Mutating a minibinder against a DUF1499 protein

A loop tryptophan marks this site on a DUF1499 domain-containing protein from a Candidatus Lokiarchaeota archaeon. The site also offers a hydrophobic loop and a strand aspartate to the 81-residue helical minibinder. All structures and binding effects described here are computed, not measured.

Target sequence: MICIPKEPRKVGIKEGKFYPCPEKQVCVSTQAPKDDELHYIEPIKYEQSLEEVKNKVKTVINSMSRTKILEESDNYLRVQFTSFLFRFKDDVEFYFDDASKILHFRSQSRIGGFDWGANRNRMEKFKEKYLNLK

Starting binder: SELELALEGVRAQERFLKELKKAFDLEKFERFLREFKRRYGSLSPDLRIEFLRMFTAFLEKHASPETTREFREALERILRQ

Each variant mutates the working design, meaning the best binder so far, which stays in place unless a variant improves on it.

The first variant is D46K+E50H+L52I, in helix 3. Asp46 has no stable target contact, Glu50 hydrogen-bonds to target Ser83 and the backbone of Phe84, Leu85 and Phe86, and Leu52 lies against target Trp116. The predicted loss is large, and no reliable complex emerges. Histidine probably cannot replace a carboxylate that accepts several hydrogen bonds, though the other mutations may contribute.

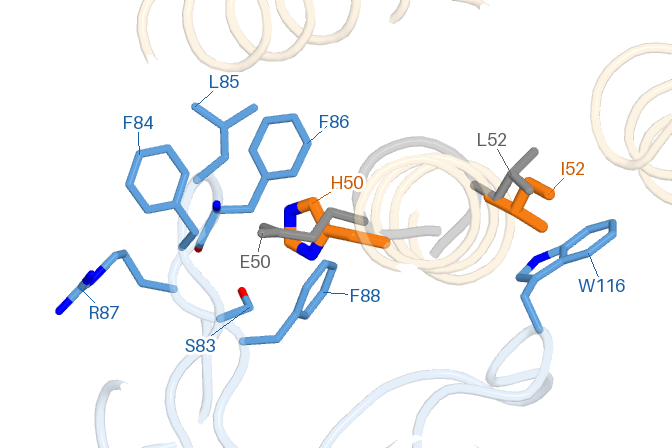
E50H+L52I overlaid on the earlier pose, with old side chains gray, new ones orange, and target Ser83 to Phe88 and Trp116 blue. Here and below, any dashes link polar atoms that lie close in one sampled model; a bond that most other predictions lack is treated as absent in the text.

P45E replaces a helix 3 proline with no lasting target contact. It is predicted to be harmless but brings no gain, plausibly because glutamate finds no partner either.

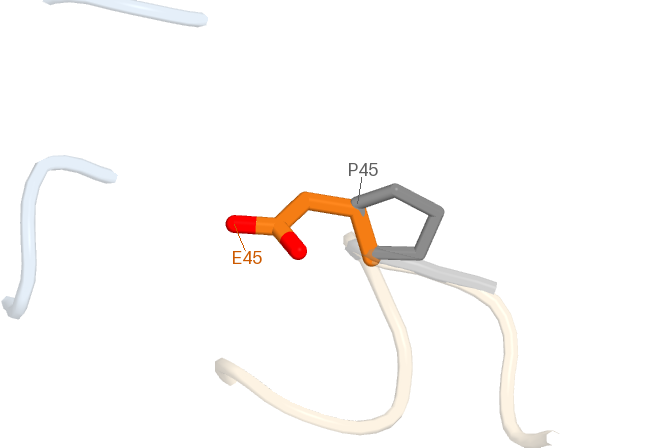
P45E, with no target residue near enough to draw.

In L47N+E50N+T56R, helix 3 changes where Leu47 touches target Leu85, Glu50 holds the same loop, and Thr56 hydrogen-bonds to target Trp116. Predicted affinity falls sharply. The binder cannot be placed with confidence, perhaps because its hold on both loops is disturbed.

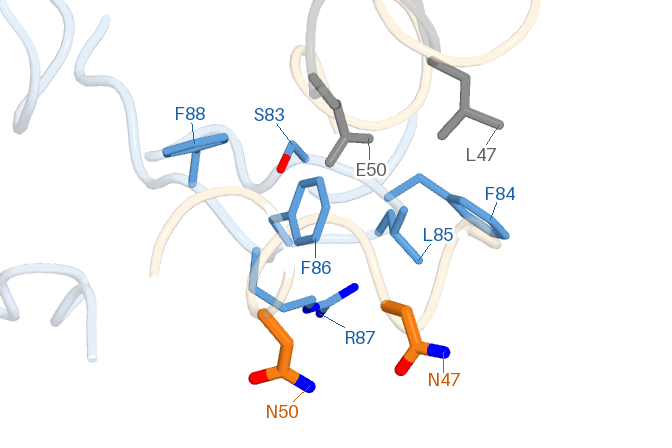
L47N+E50N overlaid on the earlier pose, beside target Ser83 to Phe88.

L52F+R53K+E60T alters Leu52, beside target Trp116, and two polar helix 3 residues. Arg53 forms a salt bridge with target Asp90, hydrogen-bonds to Ser109 and touches Phe88, Asp115 and Ala118. Binder Glu60 bonds to the backbone of target Gly113. The variant is predicted to bind worse. Phe52 keeps leucine's contacts, Lys53 keeps the salt bridge but loses target Ser109 and Ala118, and Thr60 disengages. Either missing hydrogen bond could matter.

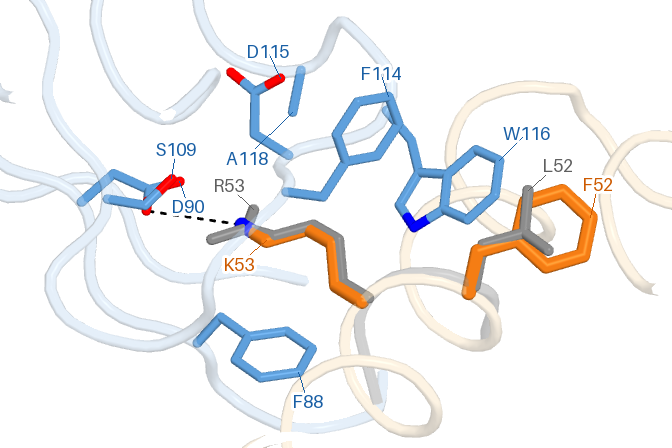
L52F+R53K near target Phe88, Asp90, Ser109 and Trp116.

Next comes E50I+M54I+K61Y. Glu50 holds the hydrophobic loop, Met54 touches target Ile2, Phe86 and Phe88, and Lys61 contacts target Met1 and Ile2. A large predicted loss follows, with no dependable pose. Isoleucine's side chain cannot hydrogen-bond, which again casts suspicion on position 50.

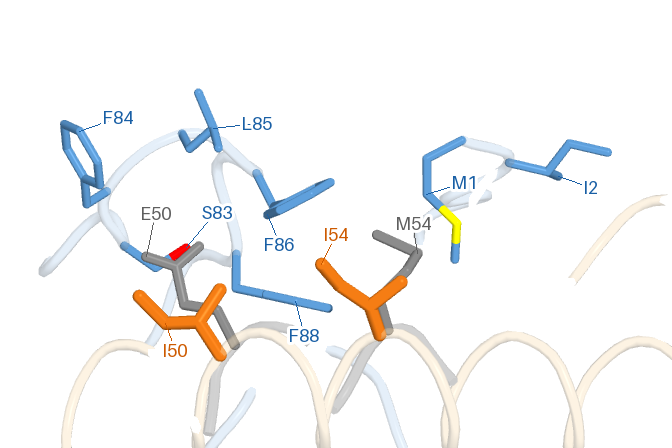
E50I+M54I near target Ile2, Ser83, Phe86 and Phe88.

L5T+Q13K+R53E reverses the charge facing target Asp90 and changes helix 1, where Leu5 touches target Arg87 and Gln13 meets target Ile2 and Phe86. This is a poorer predicted binder. Thr5 loses contact, Lys13 bonds to the backbone of target Leu85, and Glu53 lacks arginine's salt bridge and hydrogen bond. Repulsion from Asp90 may contribute.

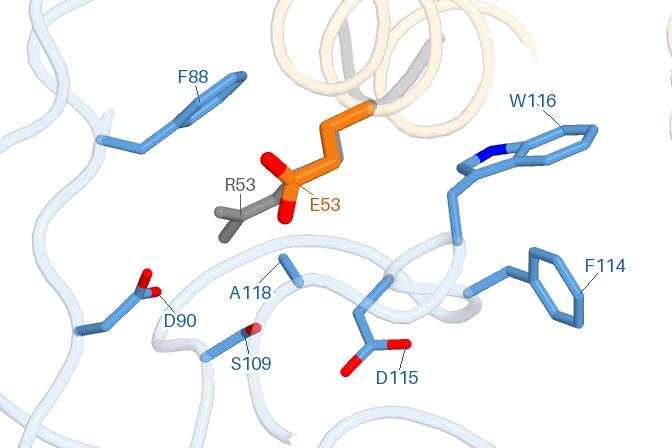
R53E with target Phe88, Asp90 and Ser109.

R53H changes only the arginine linking target Asp90 and Ser109. Predicted affinity falls. His53 touches target Phe88 and bonds to the Ile111 backbone, but this shorter, mostly neutral side chain drops both original links, which likely explains the loss.

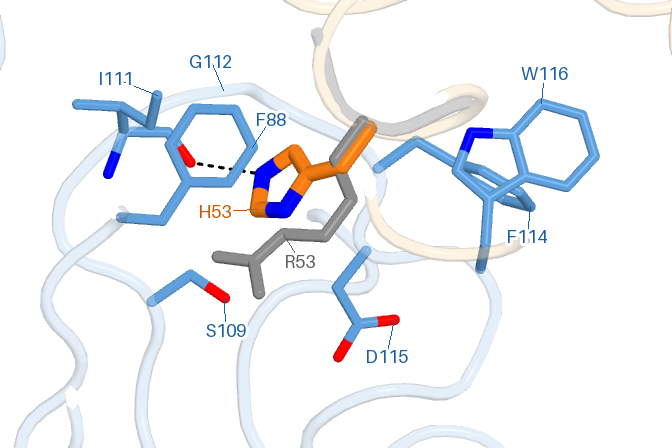
R53H with target Phe88, Ser109 and Ile111.

L5E+R53H+E76D combines that mutation with changes at Leu5, against target Arg87, and helix 4's Glu76, against target Trp116. The set is predicted to be harmful. Binder Glu5 and Glu2 gain salt bridges to target Arg87 and Lys68, respectively, and Asp76 keeps its contact. These apparently cannot compensate for His53, which holds only the backbone of target Ile111.

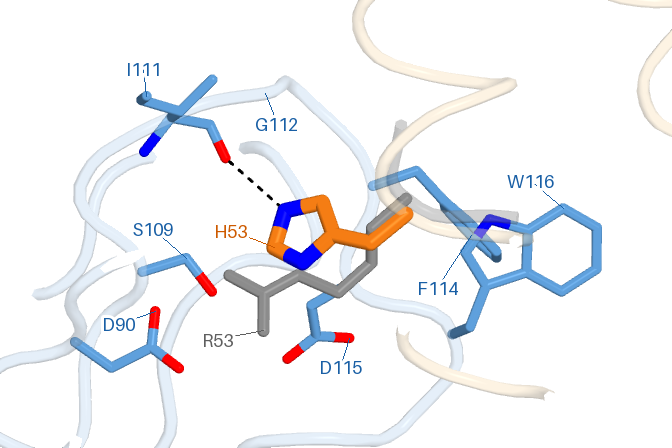
R53H with target Asp90, Ser109 and Ile111.

E60D shortens the acid bonded to the backbone of target Gly113. Predicted binding is essentially unchanged, so Glu60 stays. Aspartate makes the same bond, suggesting that either length serves.

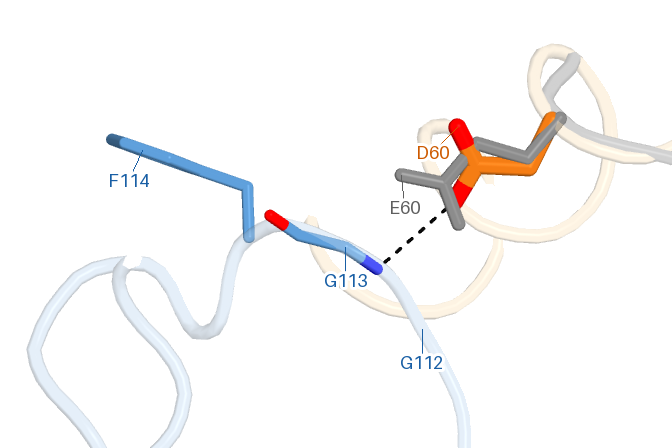
E60D beside target Gly112, Gly113 and Phe114.

R53Y puts an aromatic ring in place of the arginine paired with target Asp90. The result is a predicted loss. Tyrosine hydrogen-bonds to target Ser109 and the Ile111 backbone and rests against Phe88, yet these contacts seem a poor trade for the salt bridge.

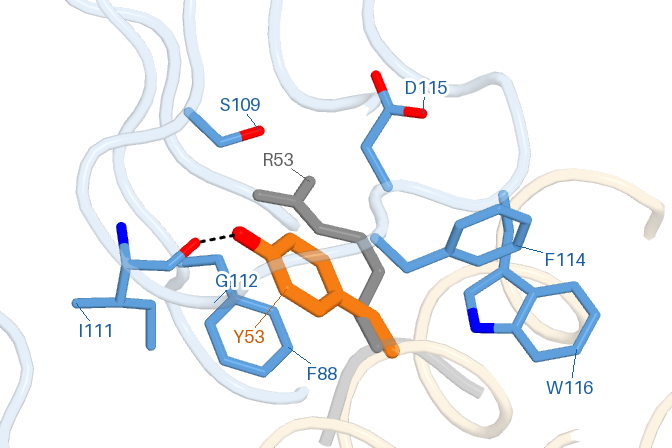
R53Y among target Phe88, Ser109, Ile111 and Gly112.

With R53V, the partner of target Asp90 and Ser109 becomes small and branched. The variant is predicted to bind worse. Valine still touches target Phe88 and Asp115, so packing alone appears insufficient here.

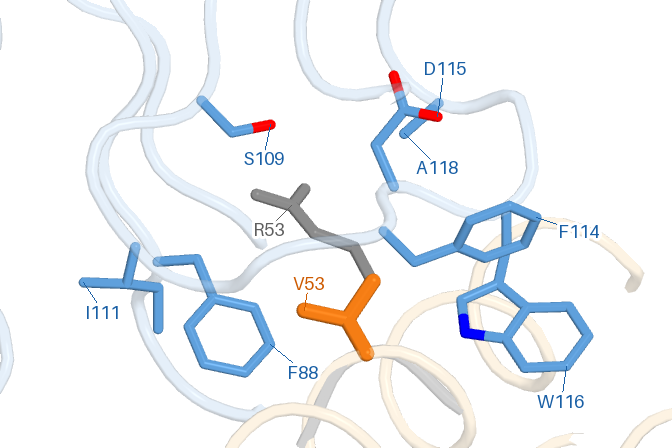
R53V near target Phe88, Ser109 and Asp115.

K21R+E50R+E60K changes Lys21, a helix 1 residue without a steady partner, and the acids bonded to target Ser83 and Gly113. Predicted affinity drops steeply, and no trustworthy complex forms. Arginine donates hydrogen bonds where the hydrophobic loop's backbone probably needs an acceptor, although its effect is not isolated.

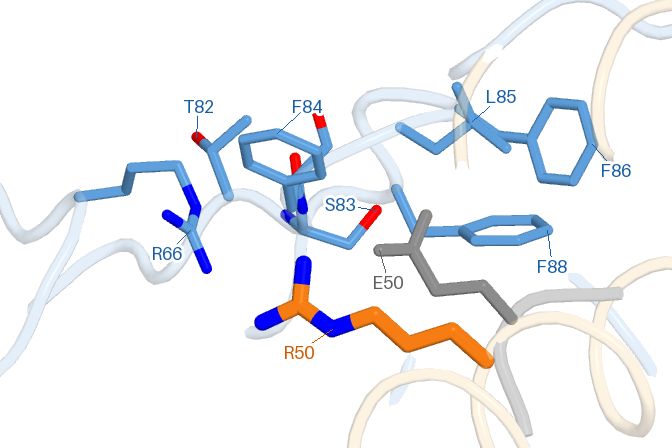
E50R overlaid on the earlier pose, near target Arg66 and Thr82 to Phe86.

A57L enlarges a helix 3 alanine that only grazes target Ile2. It gives a predicted gain and becomes the working design. Leucine reaches target Ile2, Phe88, Ile111 and Gly112, probably filling a largely hydrophobic space that alanine leaves open.

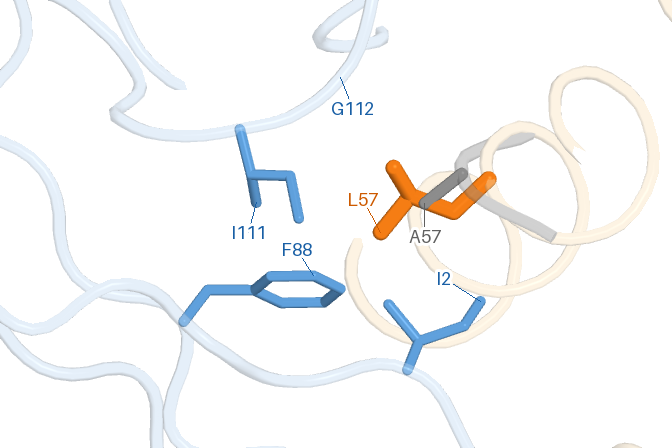
A57L among target Ile2, Phe88, Ile111 and Gly112.

L47I+E50D+L52Y revisits Leu47, on target Leu85, Glu50, bonded to the same loop, and Leu52, on target Trp116. Predicted affinity rises greatly, and all three mutations join Leu57 in the working design. Ile47 now touches target Phe84. Asp50 bonds to target Ser83 and the Leu85 and Phe86 backbone, and also touches Phe88. Tyr52 preserves the packing and backbone hydrogen bond with target Trp116. In helix 1, Leu3 and Val10 engage the hydrophobic loop as Leu5 and Ala12 lose their contacts. A shorter carboxylate may seat that loop better, but no single mutation can take the credit.

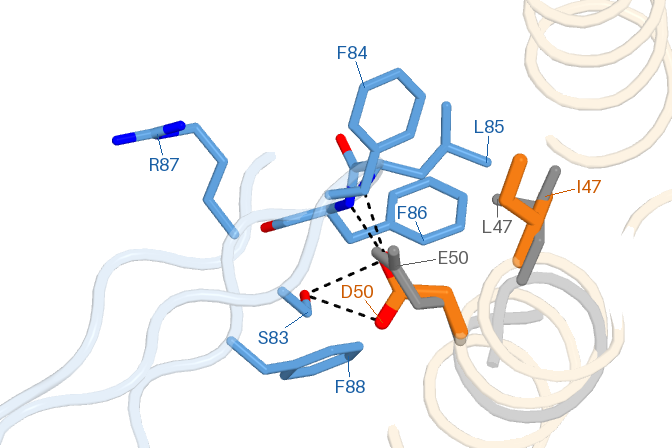
L47I+E50D beside target Ser83 to Phe88.

T56A removes the hydroxyl that hydrogen-bonds to target Trp116. This is a much poorer predicted binder. Alanine only brushes target Phe114 and Trp116, and binder Leu3 and Val10 lose their loop contacts. The threonine bond probably helps position the whole binder.

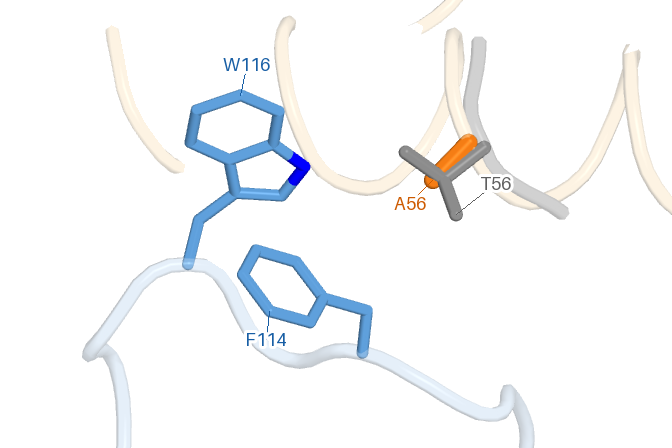
T56A beside target Phe114 and Trp116.

L17I+Y40F+L59F changes helices 1, 2 and 3 at positions that now lack stable target contacts. The predicted loss is large. Ile17 picks up target Ile2, while binder Ala12 and Gln13 replace Leu3 and Val10 on the hydrophobic loop. Altered packing within the binder is possible, but the contacts do not establish a cause.

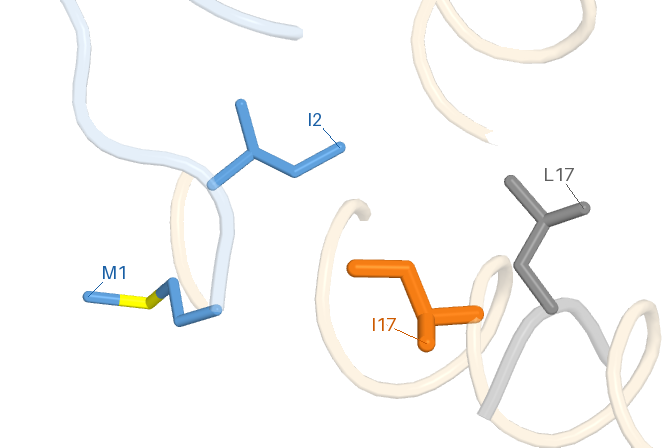
L17I near target Met1 and Ile2, with the old binder overlaid on the new pose.

R53V returns in the current working design, where Arg53 still links target Asp90 and Ser109. It is predicted to be very harmful. Valine again keeps only target Phe88 and Asp115, suggesting that gains elsewhere have not made arginine's polar contacts dispensable.

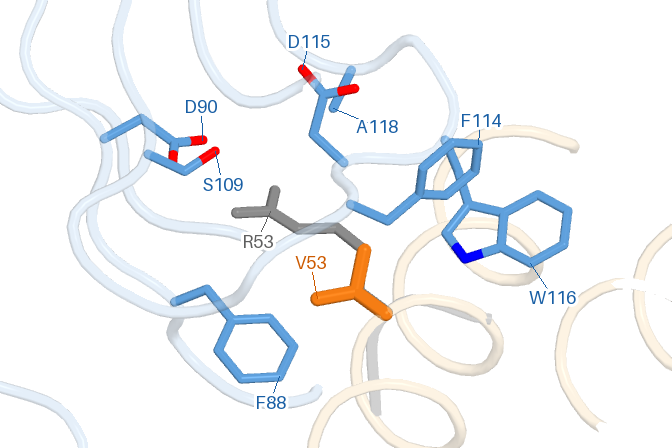
R53V with target Phe88, Asp90, Ser109 and Asp115.

R72F replaces a helix 4 arginine lying against target Phe114 and Trp116. The variant is predicted to bind far worse. Phenylalanine touches both rings too, and binder Ile49 gains contact with the tryptophan, so the contacts leave this result unexplained.

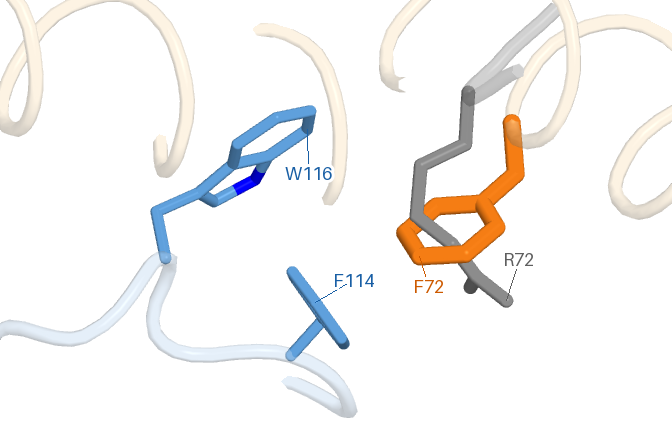
R72F against target Phe114 and Trp116.

The best design overall carries L47I+E50D+L52Y+A57L. It is a far better predicted binder than the start, with a confidently modelled interface.

Final sequence: SELELALEGVRAQERFLKELKKAFDLEKFERFLREFKRRYGSLSPDIRIDFYRMFTLFLEKHASPETTREFREALERILRQ

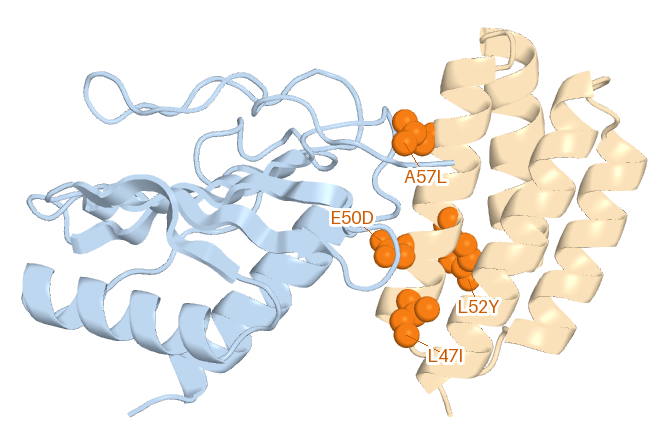
The final complex, with the target pale blue, the binder pale orange and side chains that differ from the start as orange spheres.

The predictions favor an interface carried by three polar residues on binder helix 3. Position 50 suits a carboxylate, aspartate in the best design, facing target Ser83 and the adjoining backbone. Position 53 suits arginine, the only residue tried that reaches both target Asp90 and Ser109. Position 56 suits threonine, bonded to target Trp116.

Around these, the predictions favor leucine at 57 against target Phe88 and Ile111, and arginine at 72 against target Phe114 and Trp116. Binder Ile47 and Tyr52 fit in combination with Asp50, and either acid serves at 60. The results argue against losing the acid at 50, though this is only tested alongside other mutations, and against replacing Arg53, trimming Thr56 to alanine or putting phenylalanine at 72. Even positions away from the target call for care, since conservative changes at 17, 40 and 59 together bring a large predicted loss.